The target is a bacterial KilA-N DNA-binding domain-containing protein.

Target sequence: MKKTAVIPIERIEKSILVIRSKKVMIDADLAVLYGVTTKRLNEQVKRNKGRFPEDFMFKLTKREKQEVVAKCDHLSRLKFSPVLPNAFTEHGAVMLASVLNSKRAIETSLLVVRAFVRLREILSTHKELASKLKELELRIETHDEQIMAIFEAINQLLTPPEKPIKKIGFIVGE

Starting binder sequence: SSAEELIRLFKALTPSEQQYVIGEILEILEKHKGRKVKKLAKKDKEKAKRYKEKMDEIMDNIQNSEDYLDAFIYKVLD

The predicted pose of the binder on its target:
């Protein structure tokens, strides 16, 4: 029986989502990782509200929940729940493990932190990518007056929303 | 081109790494949006509201469509 095997860090990374421009994990995924029910997890959060400021945890809106459910096949069951999920930042996920205070939650939280760290280190290990993102940032700031015209041009190219432009752009000569 | 290079580097990443990089792009746009909305709101609150709504739509499209992200990269870098 190998049911206690180490969770691959890549599996944890797949649970890291972007919501409100922040890297977060939702309560259902953390509950699985920490070996508790989502109900128990959120009961402990409620008992410890002072440890979860807004930069550690926030509740999804109904629209945000719908978007997450639509994009994440493993979260499709949340569609049928009336409860809005809580999302946890890296610090929130660590605090949650402390609040749950079980050996599994504490040990697994180390793997959660390592997953966030590994993702953050992408730019230090991919210097060409980091350089291109810096160039992108500078161009956005330089085109300040023209940014909306750029987005309007993109919208015209992608109407209707299909895959028209990656190859068409250079094959069609524009 | 610079756009083609960024797209190539991005597509060589794992899905989780791609999600992280999208988050970085959205942070850049969030900062730009915040400055512009604040500046516009001093003169015309209606214009600031429309700008914010349009930027939020664009950021949603970047997050939810590979084709939109690619077009965004091309138009900004090229």

All structures and outcomes here are computed predictions, untested by experiment.

How would you characterise the impact of the binder swap Y68F on the bound state?

The modelled bound state is about as stable as before. The binder's Tyr68 lies against the target's Ile154 and Leu158 and hydrogen-bonds to Asn155. Phenylalanine loses that bond but adds contact with the target's Phe151, which may be an even trade. The starting design remains the parent, the best design so far.

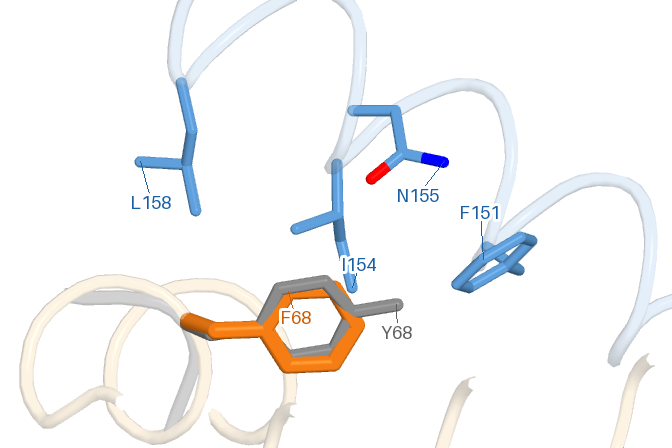
Y68F, with the old side chain in gray, the new one in orange, and target residues Phe151, Ile154, Asn155 and Leu158 in blue. Here and below, any dashes link polar atoms that lie close in one sampled model; a bond that most other predictions lack is treated as absent in the text.

Would you keep the I28K mutant or drop it?

Either way, predicted binding hardly shifts. The binder's Ile28 touches the target's Glu137 and Ile140, whereas lysine retains only Glu137 and forms no salt bridge with it. This particular contact with Ile140 seems dispensable. The parent keeps isoleucine.

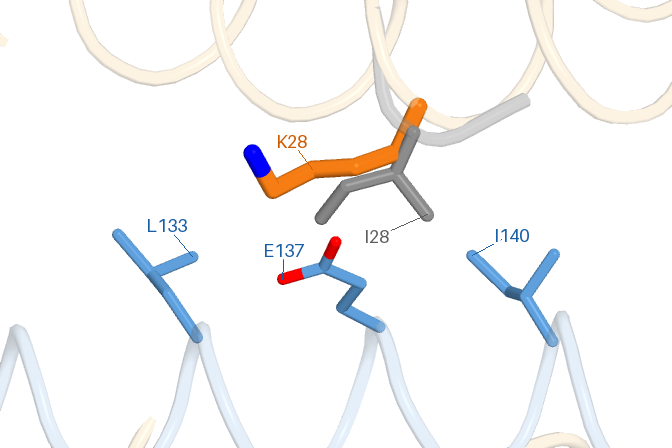
I28K beside the target's Leu133, Glu137 and Ile140.

What does E17Q do to the strength of the complex?

It is predicted to strengthen it, and this mutant becomes the parent. Glutamate and glutamine both rest against the target's Ile122, so the contacts do not explain the gain. Possibly a neutral amide is easier to shield from water beside a hydrophobic residue than a charged carboxylate is.

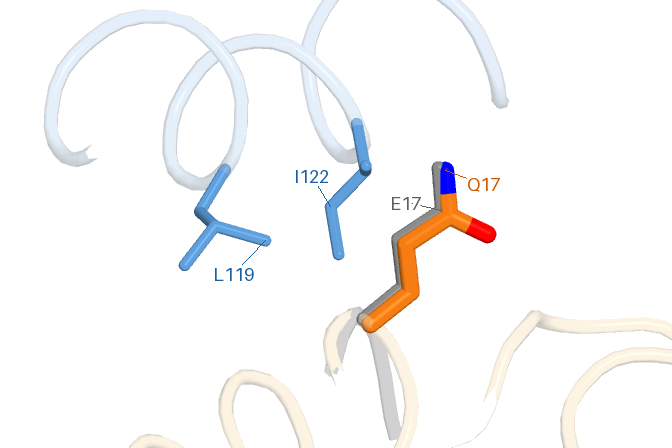
E17Q beside the target's Leu119 and Ile122.

In short, what is the expected effect of D60R on binding?

It is expected to enhance binding, and the swap is carried forward. The binder's Asp60 sits near a like charge, the target's Glu67. Arginine removes that pairing and lies against the target's Arg63, though this too is a like charge. Elsewhere, the binder's Lys54 gains a salt bridge to the target's Glu152. Relief from the acidic pairing and the added contacts may outweigh the new repulsion.

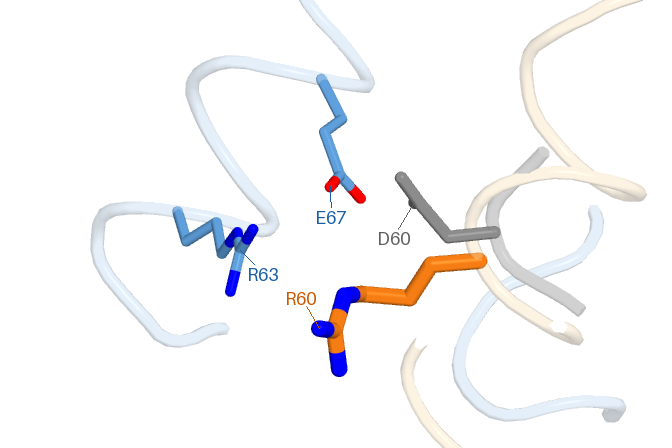
D60R beside the target's Arg63 and Glu67.

Would Y68F, made on this new parent, bind the target less well than the parent does?

No, it is predicted to bind about as well, and tyrosine stays. The swap again exchanges a hydrogen bond to the target's Asn155 for contact with its Phe151. In both backgrounds, the ring appears sufficient without the hydroxyl.

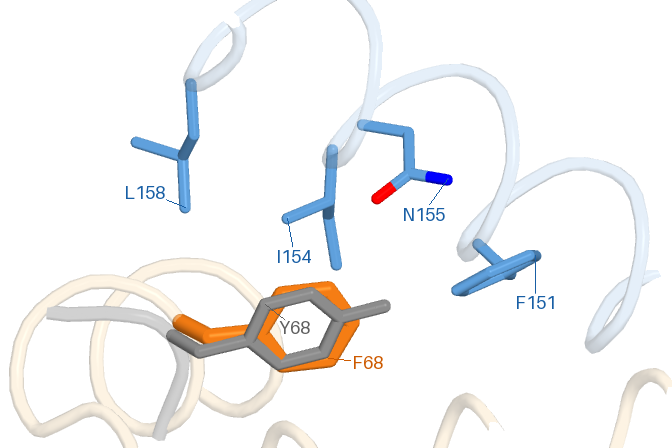
Y68F among the target's Phe151, Ile154, Asn155 and Leu158.

How does L26F affect the bound state?

The modelled bound state is destabilised, so leucine stays. The binder's Leu26 rests on the target's Ser21, and phenylalanine also reaches Val18. New salt bridges appear elsewhere, but the binder's Leu29 loses the target's Ile140, and its Asn64 loses a hydrogen bond to the target's Lys71. The larger ring may fit only by shifting other parts of the interface.

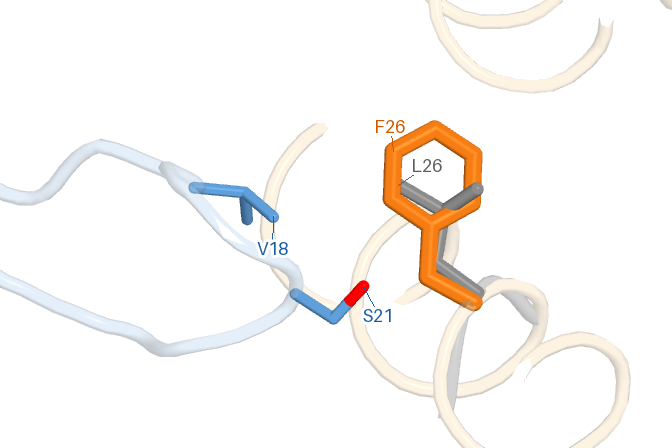
L26F beside the target's Val18 and Ser21.

Would you keep or drop the Q63R mutant?

Drop it, as predicted binding suffers. The binder's Gln63 hydrogen-bonds to the backbone of Val18, in a target strand. Arginine still touches Val18 but replaces that bond with a salt bridge to the target's Glu67. A well-placed backbone hydrogen bond appears to be worth more here than the extra charge pair.

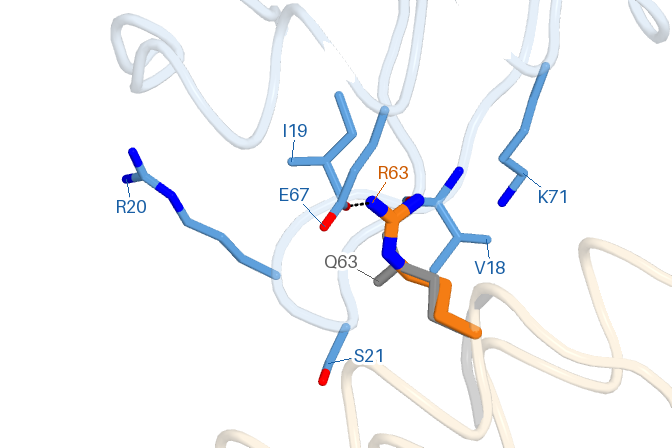
Q63R with the target's Val18, Ile19, Arg20, Ser21, Glu67 and Lys71.

What do H32Y and I58F together do to the strength of the complex?

They strengthen it in the prediction, and both enter the parent. The binder's Tyr32 keeps histidine's contacts with the target's Ile140 and Asp144, adding Ile147 and a hydrogen bond to the Asp144 backbone. The binder's Ile58 touches only the target's Phe151, whereas Phe58 also reaches Met148, Glu152 and Asn155. Larger aromatic side chains plausibly cover this largely hydrophobic surface more fully, though neither swap can be credited alone.

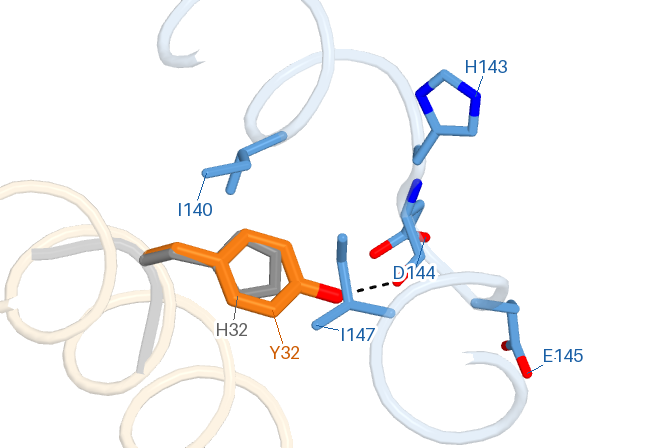
H32Y with the target's Ile140, His143, Asp144, Glu145 and Ile147.

Briefly, what is the expected effect of L6F with E27H?

The pair is expected to diminish binding greatly, and neither swap is kept. The binder's Phe6 adds the target's Leu129 and Leu133 to leucine's contact with Lys132. Meanwhile, the binder's Glu27 has a salt bridge to the target's Lys23, which histidine gives up while only grazing Ser21. That loss is a plausible cause, but the bulkier Phe6 could also contribute.

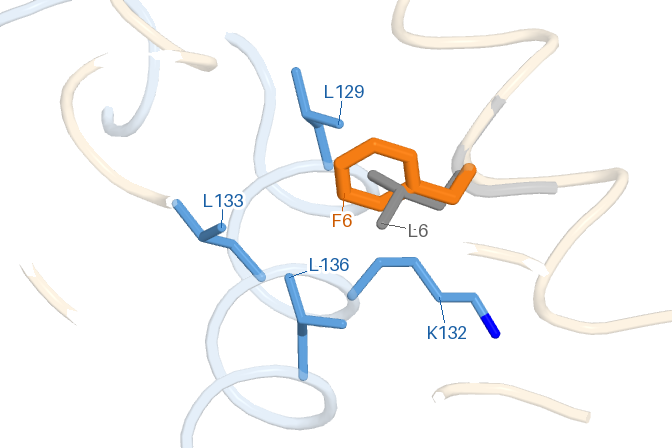
L6F among the target's Leu129, Lys132, Leu133 and Leu136.

Would the E24Q mutant bind the target less well than the parent?

Yes, it is predicted to bind far less well, so glutamate stays. The binder's Glu24 also forms a salt bridge with the target's Lys23. Glutamine still touches the target's Leu123 but offers Lys23 only a hydrogen bond, and bonds to the target's Val18, Arg20 and Glu67 are lost elsewhere. Since the two side chains are nearly the same size, the negative charge is probably what matters.

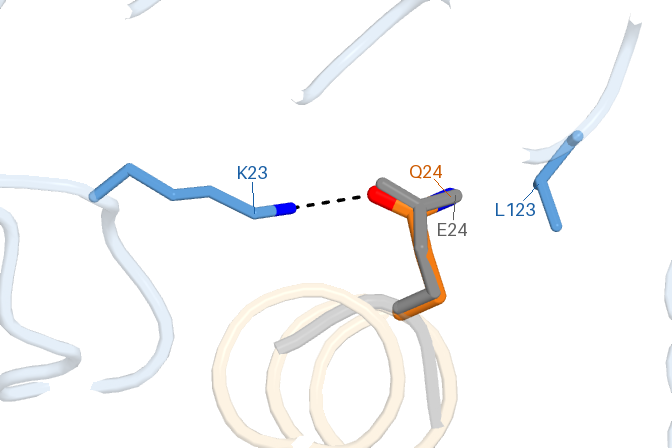
E24Q beside the target's Lys23 and Leu123.

How would you describe the impact of L9A with N64S on the bound state?

The computed bound state is destabilised, and the parent is unchanged. Shortening the binder's Leu9 preserves contact with the target's Leu129 but loses Glu128. The binder's Asn64 hydrogen-bonds to the target's Glu67 and Lys71, whereas serine finds no lasting partner. Both replacements may be too short, though their effects cannot be separated.

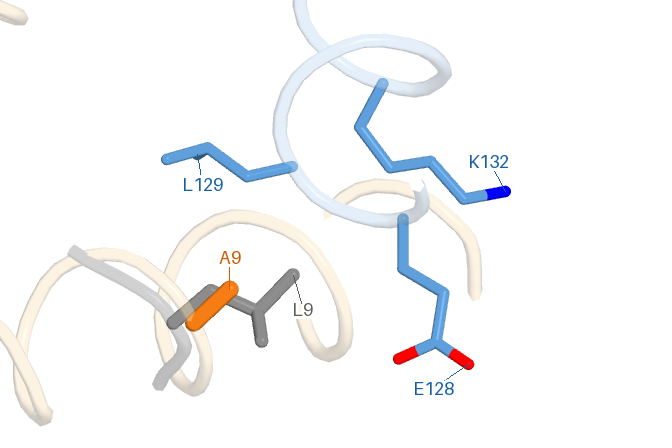
L9A beside the target's Glu128, Leu129 and Lys132.

Would you keep or drop the mutant combining L26F and E27A?

Drop it, as predicted binding suffers badly. The binder's Phe26 still meets the target's Ser21, but Ala27 cannot make glutamate's salt bridge to the target's Lys23. L26F alone is unfavorable on an earlier parent, so it may share the blame. Still, both mutants lacking the binder's Glu27 fall steeply, which suggests that this acid matters.

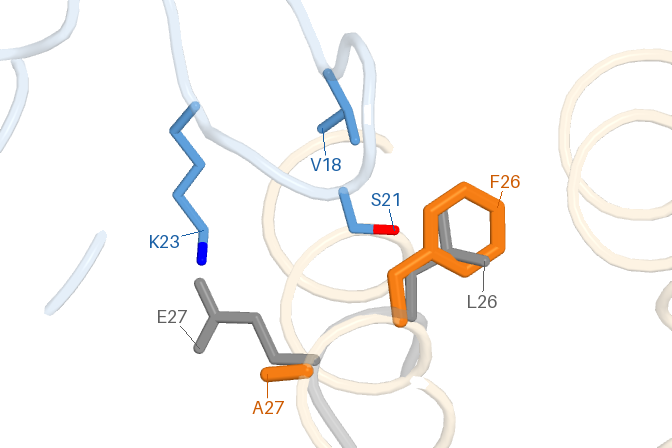
L26F and E27A with the target's Val18, Ser21 and Lys23.

What does R60K do to the strength of the complex?

It weakens the modelled complex, so arginine stays. The binder's Arg60 lies against the target's Arg63 and Glu67. Lysine keeps Glu67 but no longer packs with Arg63, while remaining near its positive charge, and hydrogen bonds from the binder's Gln19, Gln63 and Asn64 are lost. Charge alone seems insufficient, and arginine's flat guanidinium group may supply packing that lysine cannot.

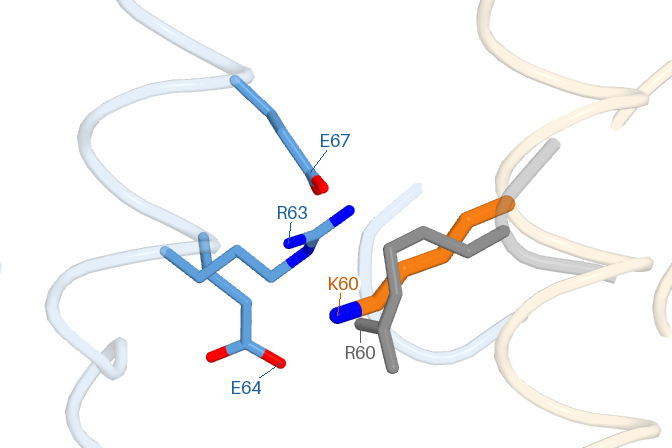
R60K beside the target's Arg63, Glu64 and Glu67.

What effect is L26I expected to have on binding?

It is expected to diminish binding and is not kept. Isoleucine only brushes the target's Ser21, where leucine rests against it, and the binder's Gln19 and Gln63 lose their hydrogen bonds to the target's Val18 backbone. The two side chains are isomers, so branching closer to the backbone probably gives a poorer fit.

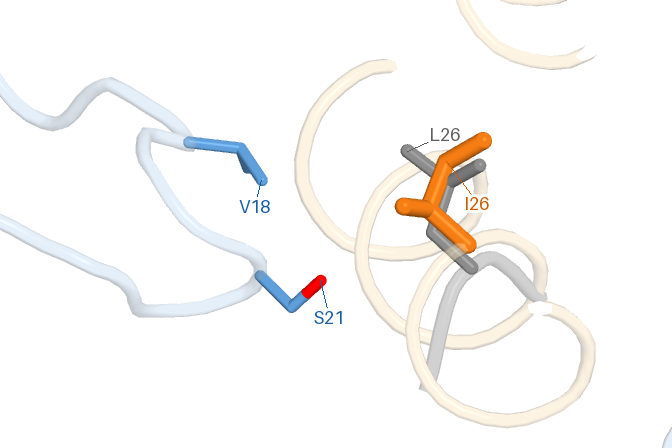
L26I beside the target's Val18 and Ser21.

Would the E5I mutant bind less well than the parent?

No, about as well by prediction, and the parent stands. The binder's Glu5 forms a salt bridge with the target's Lys132 but also sits near the target's Glu128. Isoleucine still touches Lys132 and removes both the attraction and the repulsion, which may roughly cancel.

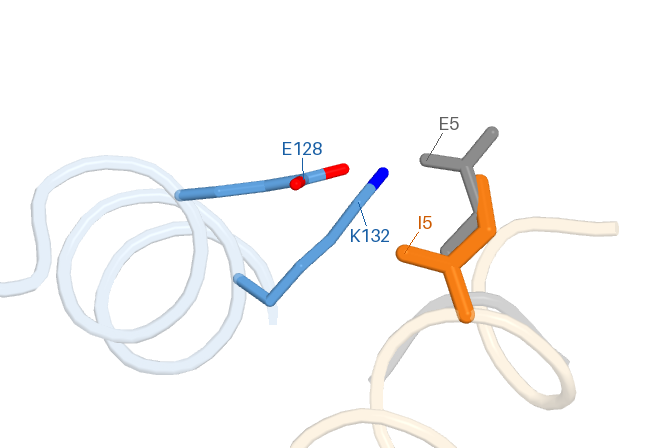
E5I beside the target's Glu128 and Lys132.

What is the impact of L29M on the bound state?

Its predicted stability is essentially unaltered, and leucine stays. Like the binder's Leu29, methionine nestles against the target's Ile140 and Phe151. This site seems to accept either hydrophobic side chain.

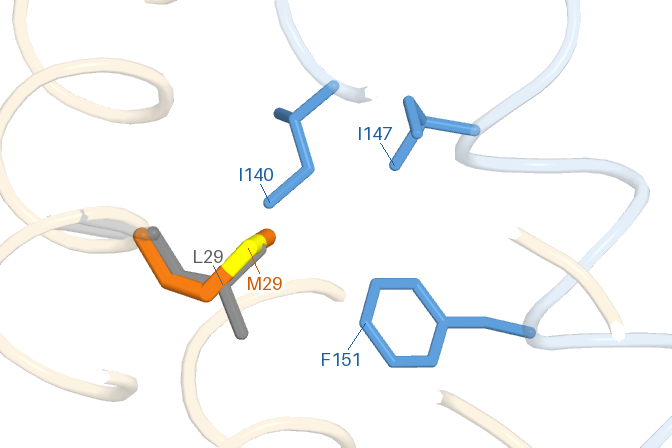
L29M among the target's Ile140, Ile147 and Phe151.

Would you keep the L26T mutant or drop it?

Drop it, as computed binding suffers. Threonine retains leucine's contact with the target's Ser21, but the binder's Gln63 loses its hydrogen bonds to the target backbone at Val18 and Arg20. As with phenylalanine and isoleucine, a change of shape at this position may disturb how the rest of the binder sits.

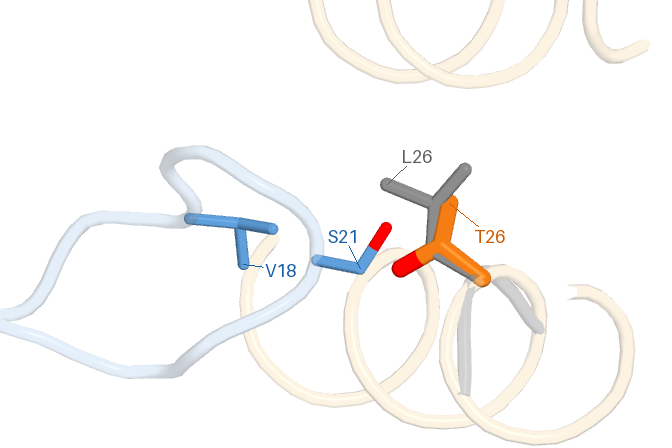
L26T beside the target's Val18 and Ser21.

Which design comes out best overall?

It is the one carrying E17Q, H32Y, I58F and D60R. It is predicted to bind far better than the starting design, and its interface is modelled with confidence.

Final binder sequence: SSAEELIRLFKALTPSQQQYVIGEILEILEKYKGRKVKKLAKKDKEKAKRYKEKMDEFMRNIQNSEDYLDAFIYKVLD

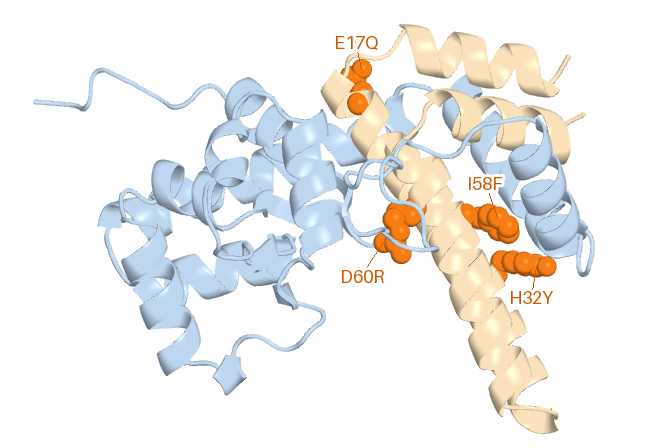
The whole final complex, with the target in pale blue, the binder in pale orange, and the side chains that differ from the start as orange spheres.

What does this target want from a binder?

The predictions favor acids facing the target's Lys23, most clearly at binder position 24 and probably at 27. Nearby, they favor leucine at binder position 26, against the target's Ser21, and glutamine at 63, bonding to the target backbone. Binder position 17 does better with glutamine than glutamate, and 60 does better with arginine than aspartate or lysine.

Along the target's helical surface from Ile140 to Leu158, the predictions favor broad hydrophobic coverage, including the binder's Tyr32 and Phe58 as a pair. Binder positions 5, 28, 29 and 68 tolerate the swaps tried. The changes to avoid are neutralising the acids near the target's Lys23, reshaping the binder's Leu26, trading the backbone bonding of its Gln63 for a salt bridge, and shortening its Leu9 and Asn64 together.